Engineer: The target is tRNA-specific adenosine deaminase from Deferribacterales, possibly just one domain of it. Its sequence is MDDIDLLFMKKTIQVAKRALKYDDVPIGAIVVMDGKIIASGYNRKKTTKNPLDHAEIIAMKKAARKIGDWRLNNCVLYSTLEPCIMCAGAILHYRIKRVVFGTLEPKFGGVVSNDRIFDIKTLNHRVEYEFGFFEEEIKGMMRDFFKKVRGKMC

The starting binder is this nanobody: DVQLVESGGGLVNPGGSLRLSCAASGRSISNDGIGWFRQAPGKEREFVVAILGDLGTLDAVSLEGRFTISRDNAKNTVYLQINSLRPEDTAVYYCASREVTETYNGRIEPSYRYWGQGTLVTVSS

Here is the predicted structure of the unmutated complex.
């Protein structure tokens, strides 16, 4: 694991924690171009009432707006959690060069856990990916959030 | 191009402290990633700690925070402070530089392009 990737994932974890202020799942994402963070996003589904408002989608939309182009082919996306099928599809449409994610999402993950979207041979775009960054810290943060939600519901 | 020269190595008692220096010449290293690596006899070279331009610092978790990196841009020099020295810290210590604008899948070490010659730290048993 590259030390720059480790450092950016630590920053992505801090972004994820911002969702907690709005009682949303602590998932974060950042978009990096030329060694600089150009956009960030955290889960905002509860705030926006929109199930498509995943951290990855928010971050990539902001990056595309900032660059003035929908093609993010010189960008690396960092995400605390494995992208789902929807986000993996969006990553392909944005032409992201490389994805780095913290931990797997066994139920809905679309990169490694289930559908392996980026490995489909007929695609006209290749997305490099790597994972396994700060897995126990990220899993712990997720467990703590869901423990609070269950407590509130009871 | 940049040239890196380590200094400050020597013989130390267990529990002691040591400060290593990595002096750079040829260009400023203020925006570079500067890392410290070490190689014990008969072992693979391993990552210790890095200062990654303005992005921050990263240390190897296994070293329990005993290793601290700092930078003095006026002297174009990076320092490694080693505390609570143990016999297993005996190694040749290298500083190395990288660009912080790109990352690749892989290990930390291959991203570092320019290397010093190393300075020996020996912790007596």
């Amino acid at each position: 694991m590259d030390d720059i990737d480790l450092l950016f994932m630590k920053k992505t974890i801090q972004v994820a924690k911002r969702a907690l202020k709005y009682d949303d799942v602590p998932i974060g994402a950042i978009v990096v171009m030329d060694g600089k963070i150009i956009a960030s996003g955290y889960n905002r589904k509860k705030t926006t009432k929109n199930p498509l408002d995943h951290a990855e989608i928010i971050a990539m939309k902001k990056a595309a707006r900032k660059i003035g182009d929908w093609r993010l082919n010189n960008c690396v996306l960092y995400s605390t959690l494995e992208p789902c099928i929807m986000c993996a599809g969006a990553i392909l449409h944005y032409r992201i060069k490389r994805v780095v994610f913290g931990t797997l999402e066994p139920k809905f993950g679309g990169v490694v856990s289930n559908d392996r979207i980026f490995d489909i041979k007929t695609l006209n775009h290749r997305v490099e990916y790597e994972f396994g960054f700060f897995e126990e810290e990220i899993k712990g943060m997720m467990r703590d959030f869901f423990k609070k939600v269950r407590g509130k519901m009871c | 191009d940049v040239q890196l020269v380590e200094s400050g190595g020597g013989l130390v008692n267990p529990g002691g402290s040591l400060r290593l220096s990595c002096a750079a010449s040829g260009r400023s290293i203020s925006n570079d990633g500067i890392g410290w690596f070490r190689q014990a006899p008969g072992k693979e070279r391993e990552f210790v700690v890095a200062i990654l331009g303005d992005l921050g610092t990263l240390d190897a978790v296994s070293l329990e925070g005993r290793f601290t990196i700092s930078r003095d841009n006026a002297k174009n020099t990076v320092y490694l402070q080693i505390n609570s020295l143990r016999p297993e810290d005996t190694a040749v210590y290298y500083c190395a530089s990288r660009e912080v604008t790109e990352t690749y899948n892989g290990r930390i070490e291959p991203s570092y392009r320019y290397w010093g010659q190393g300075t020996l730290v020996t912790v007596s048993s």

Where is the site?

Analyst: On the target's N-terminal helix and the neighbouring strands and loops, facing the binder's CDR2 and CDR3. Numbering runs sequentially along each chain, without an antibody scheme. Every structure and binding outcome here is a computational prediction, not a measurement.

Engineer: The template is our best design so far, initially the starting one. I'm tempted to drop Leu55Glu + Ser111Tyr from the panel. Would I miss a better binder?

Analyst: No, predicted binding declines sharply. Binder Leu55 lies against target Phe8, and binder Ser111 hydrogen-bonds to target Asp2. The variant cannot be placed reliably. Charge beside an aromatic ring may be costly, but either mutation could be responsible.

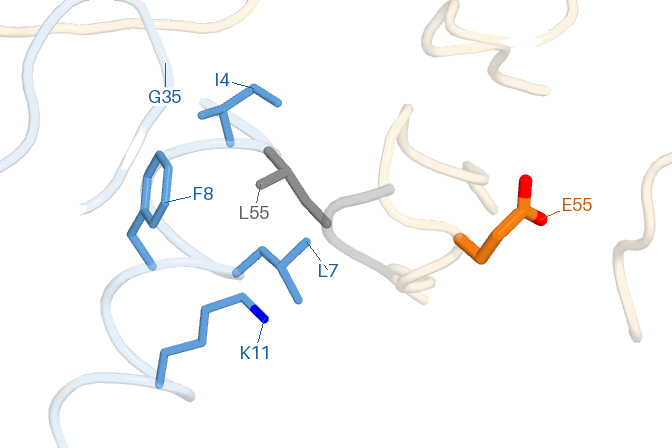
Leu55Glu overlaid on the template's pose near target Leu7, Phe8 and Lys11, with the old side chain gray, the new one orange and target residues blue. Each close-up shows one of several predicted models, with close polar atoms joined by dashes; the text counts only contacts that most of the models share.

Engineer: What is the expected affinity change for Thr57Gln?

Analyst: A large decrease. Thr57, in CDR2, only grazes target Leu7, yet glutamine leaves the binding position uncertain. So light a contact doesn't explain the loss.

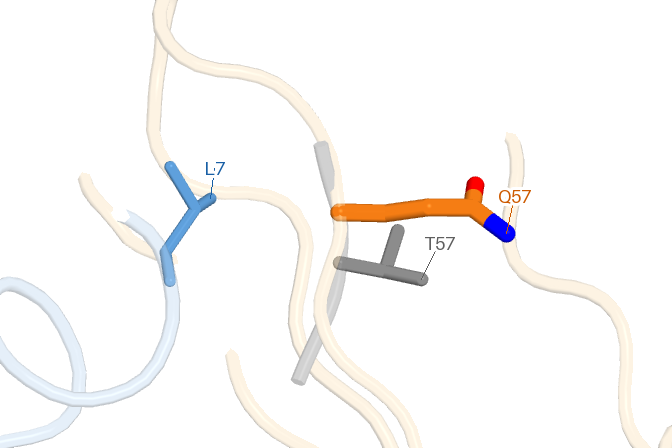
Thr57Gln beside target Leu7.

Engineer: Does Glu99Pro + Thr103Asp + Ile108Tyr compromise recognition?

Analyst: Yes, severely in the predictions, with no dependable pose. In CDR3, Glu99 has no lasting contact, but Thr103 and Ile108 sit against the target's acidic N-terminus. Aspartate might be repelled there, and proline might distort the loop.

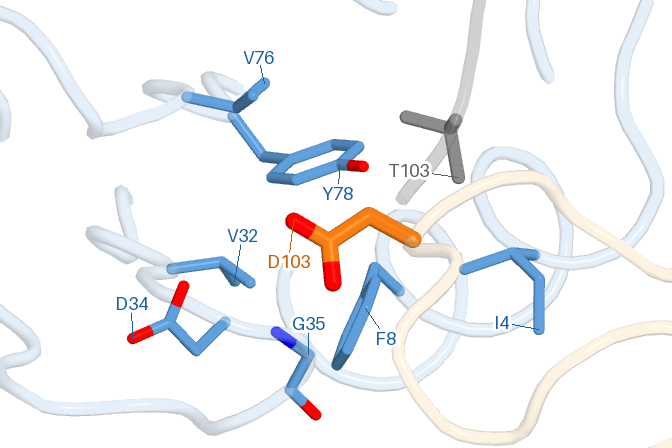
Thr103Asp overlaid on the template's pose near target Ile4, Phe8 and Asp34.

Engineer: Would dropping Thr101Asp + Asn105Thr cost me a better binder?

Analyst: No, it is predicted to bind far worse, with no settled pose. In the template, Thr101 touches target Asp34 and Asn105 hydrogen-bonds to target Arg98. Putting one aspartate beside another is a plausible cause, though untested alone.

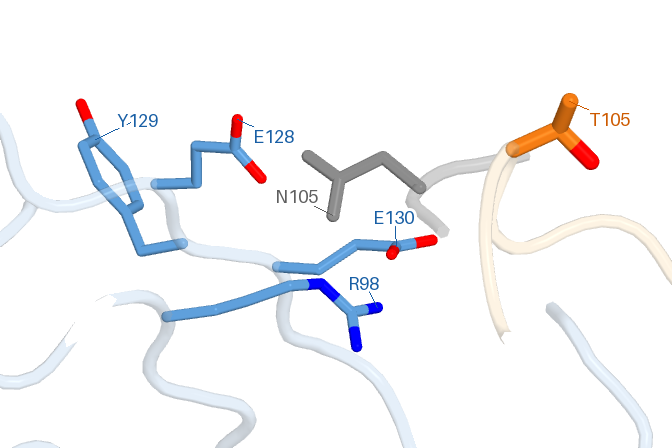
Asn105Thr near target Arg98, Glu128 and Tyr129.

Engineer: How is affinity expected to change with Glu99Arg?

Analyst: It increases, so this becomes the template. Glu99 has no steady contact and arginine just brushes target Ile4. The gain may come from reversing a charge near the acidic N-terminus, although no salt bridge appears.

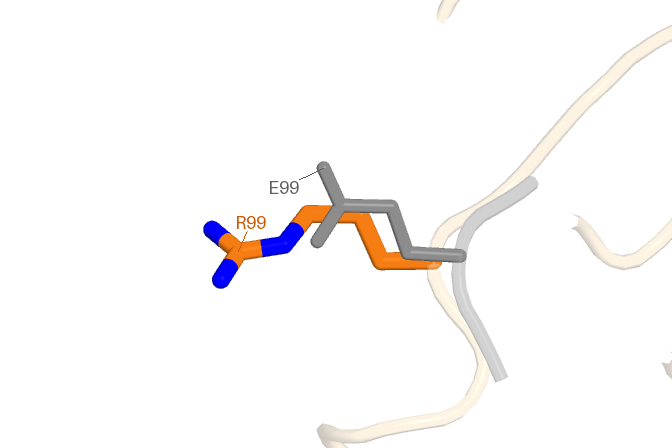
Glu99Arg, with no target residue close enough to draw.

Engineer: Is recognition compromised by Thr57Gln + Asn105Thr + Ile108Trp?

Analyst: No, predicted recognition improves, and all three carry forward. Binder Ile108 touches target Asp2 and Asp3, whereas tryptophan reaches Asp2, Ile4 and Phe8 and hydrogen-bonds to Asp5. Its ring offers both a broad nonpolar face and an NH donor. Binder Thr105 gives up asparagine's hydrogen bonds, and Gln57, harmful alone earlier, still skims target Leu7. The pose shifts, pairing binder Asp59 with target Lys10. This variant cannot apportion the credit.

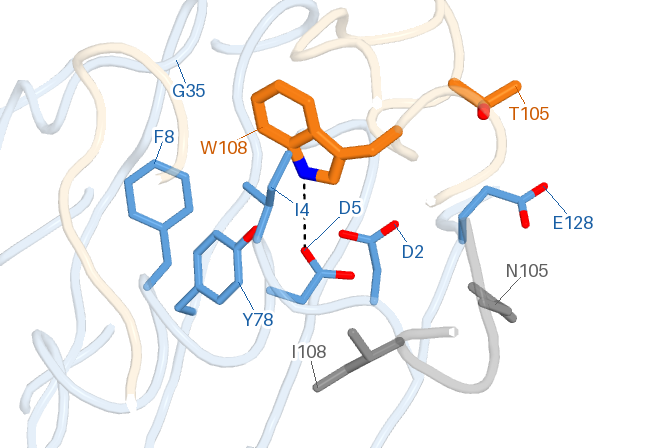
Ile108Trp + Asn105Thr, with the old binder overlaid on the new pose, near target Ile4, Asp5, Phe8 and Glu128.

Engineer: I'm inclined to skip Thr105Val + Ser111Asp + Tyr112Arg. Would I miss an improvement?

Analyst: No, predicted binding falls steeply and the pose is unresolved. Binder Thr105 makes only glancing contacts, Ser111 sits by target Asp2 and Asp3, and Tyr112 hydrogen-bonds to Asp3. Adding an acid there or losing that bond could each hurt.

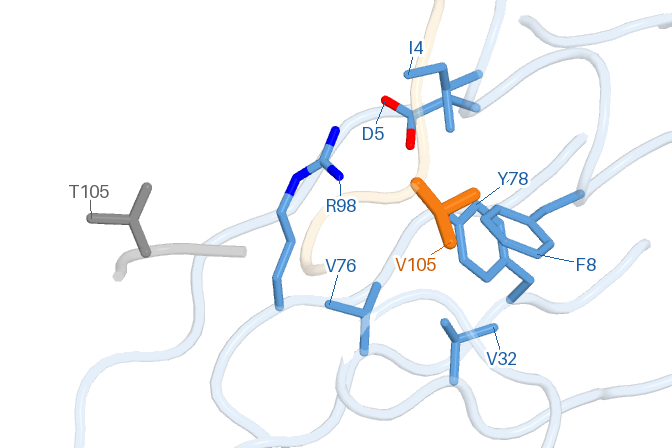
Thr105Val overlaid on the template's pose near target Asp5, Tyr78 and Arg98.

Engineer: What affinity change is expected for Ser28Thr?

Analyst: None to speak of, so the template stays. Neither side chain at this CDR1 position keeps contact with the target.

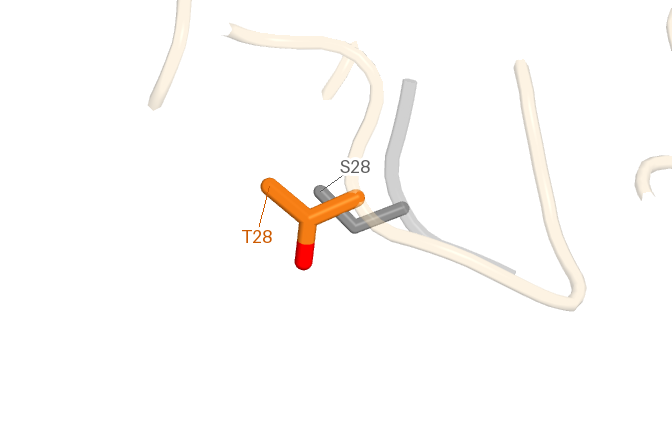
Ser28Thr, with no target residue within drawing range.

Engineer: Does Ser28Thr + Glu102Leu + Pro110Asp compromise recognition?

Analyst: Yes, predicted recognition is far poorer, with no trustworthy pose. Binder Glu102 forms a salt bridge with target Lys97 but also lies near the like-charged Asp34. Binder Pro110 has no steady contact, though it may shape CDR3. Ser28Thr is neutral alone, so suspicion falls on the other two.

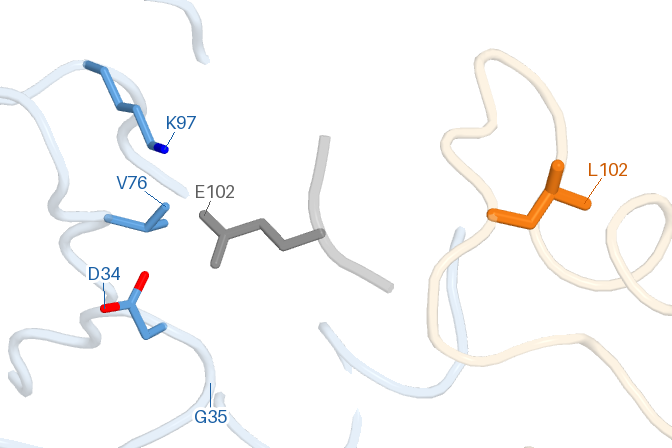
Glu102Leu overlaid on the template's pose near target Asp34, Val76 and Lys97.

Engineer: If I drop the reversion Trp108Ile, do I lose a better binder?

Analyst: No, predicted binding declines. Isoleucine returns to target Asp2 and Asp3, giving up Ile4, Phe8 and the Asp5 hydrogen bond. The pose shifts, and binder Asp59 loses its salt bridge. This isolates tryptophan as a contributor to the earlier gain.

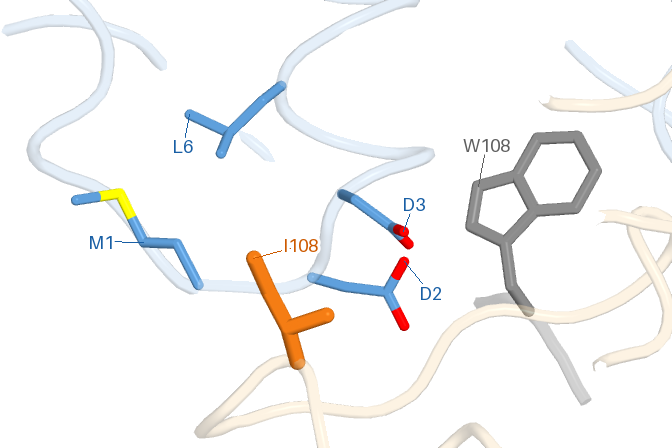
Trp108Ile, with the old binder overlaid on the new pose, near target Asp2, Asp3 and Leu6.

Engineer: What is the expected effect of Leu55Glu + Leu58Ile + Tyr112Glu on affinity?

Analyst: A large decrease, with no reliable placement. In the template, Leu55 covers target Ile4, Phe8 and Gly35, Leu58 meets Asp3 and Leu6, and Tyr112 bonds to Asp3. One new glutamate would face a nonpolar patch and the other an acid, so both look unfavorable.

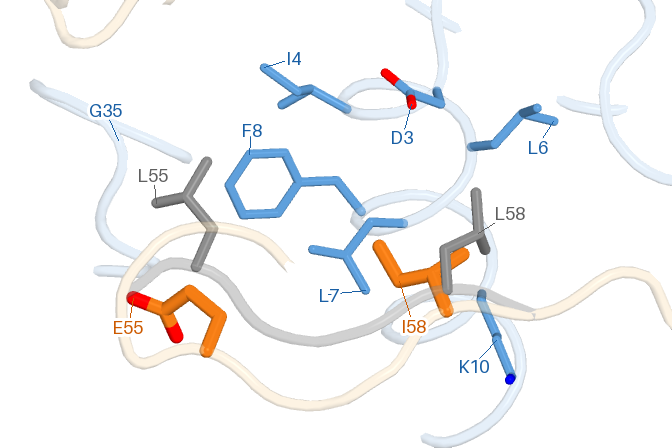
Leu55Glu + Leu58Ile overlaid on the template's pose near target Ile4, Leu6 and Phe8.

Engineer: Does recognition suffer with Gly33Leu?

Analyst: Yes, it is predicted to weaken. Gly33, in CDR1, has no steady contact, while leucine reaches target Asp3 and Ile4. The pose shifts, and binder Leu52 trades target Asp3 and Leu7 for Phe8. The added contact apparently doesn't repay the rearrangement in this template.

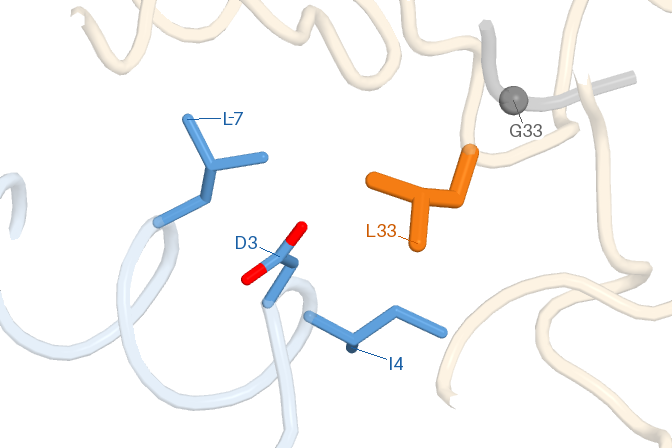
Gly33Leu near target Asp3, Ile4 and Leu7.

Engineer: I'm tempted to leave out Glu102Val. Would I miss anything?

Analyst: No, predicted binding drops. Valine touches target Asp34 without glutamate's repulsion, but forfeits the Lys97 salt bridge and gains no hydrophobic partner. Binder Leu55 also loses target Gly35.

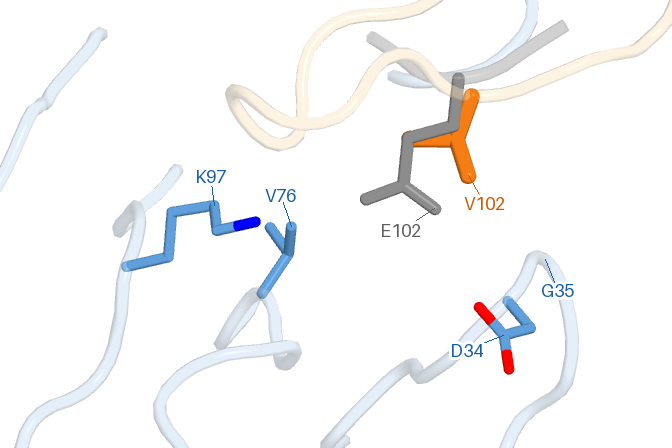
Glu102Val near target Asp34, Val76 and Lys97.

Engineer: What is the expected affinity change for Glu102Leu + Pro110Asp?

Analyst: A large decrease, with the pose again undetermined, so the pair hurts without Ser28Thr. The cause could be the lost salt bridge to target Lys97, a loop loosened without proline, or the new acid.

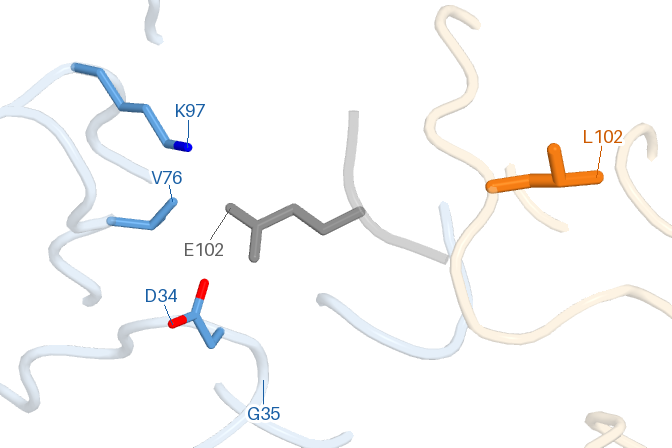
Glu102Leu overlaid on the template's pose beside target Asp34, Gly35 and Lys97.

Engineer: Does Arg107Tyr compromise recognition?

Analyst: Yes, heavily in the predictions, leaving no credible pose. Binder Arg107 forms salt bridges with target Glu128 and Glu130 and rests against target Arg98 despite their like charges. Neutral tyrosine cannot replace those bridges, which probably explains the loss.

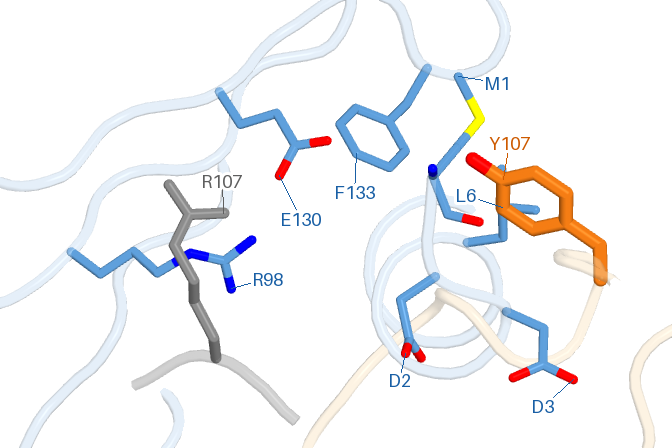
Arg107Tyr overlaid on the template's pose near target Asp2, Arg98 and Glu130.

Engineer: Would dropping Gly33Leu + Glu102Leu mean missing a better binder?

Analyst: Yes, keep it; it is predicted to bind far better and becomes the template. Binder Leu33 adds contact with target Ile4. Binder Leu102 leaves the mixed charges of target Asp34 and Lys97 for nonpolar Val76, which the shorter valine doesn't reach. Binder Leu52 moves onto target Phe8, and Leu55 gains Leu7 and Lys11. Gly33Leu hurts alone and Glu102Leu is never tried alone, so the gain belongs to the pair. It also points to Pro110Asp as the likelier earlier culprit.

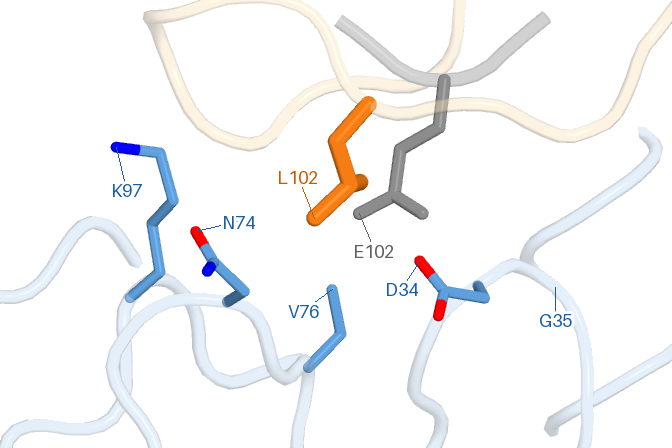
Glu102Leu near target Asp34, Val76 and Lys97.

Engineer: Which design is best overall?

Analyst: That one, with a confidently modelled interface and far better predicted binding than the start. It carries Gly33Leu + Thr57Gln + Glu99Arg + Glu102Leu + Asn105Thr + Ile108Trp: DVQLVESGGGLVNPGGSLRLSCAASGRSISNDLIGWFRQAPGKEREFVVAILGDLGQLDAVSLEGRFTISRDNAKNTVYLQINSLRPEDTAVYYCASRRVTLTYTGRWEPSYRYWGQGTLVTVSS

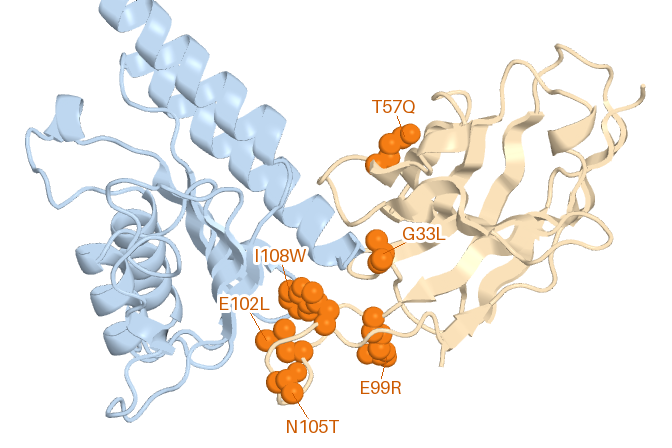
The final complex, target pale blue and binder pale orange, with side chains that differ from the start as orange spheres.

Engineer: What does this target want from a binder?

Analyst: The predictions favor hydrophobic cover for its N-terminal helix: binder leucines at 33, 52, 55 and 58 over target Ile4, Leu6, Leu7 and Phe8, with Leu33 accompanied by Leu102 against target Val76. They favor tryptophan at binder 108, which now spans target Ile4, Phe8, Val32 and Val76 and hydrogen-bonds to Asp5 and Tyr78. Around that core they favor arginines: binder Arg98 pairing with target Asp2, Arg107 with target Glu130, and Arg99 in place of an acid.

They disfavor shrinking binder 108 to isoleucine, valine at 102 and tyrosine at 107. Every variant adding an acid to CDR2 or CDR3 is also predicted to bind far worse, though each carries other mutations too.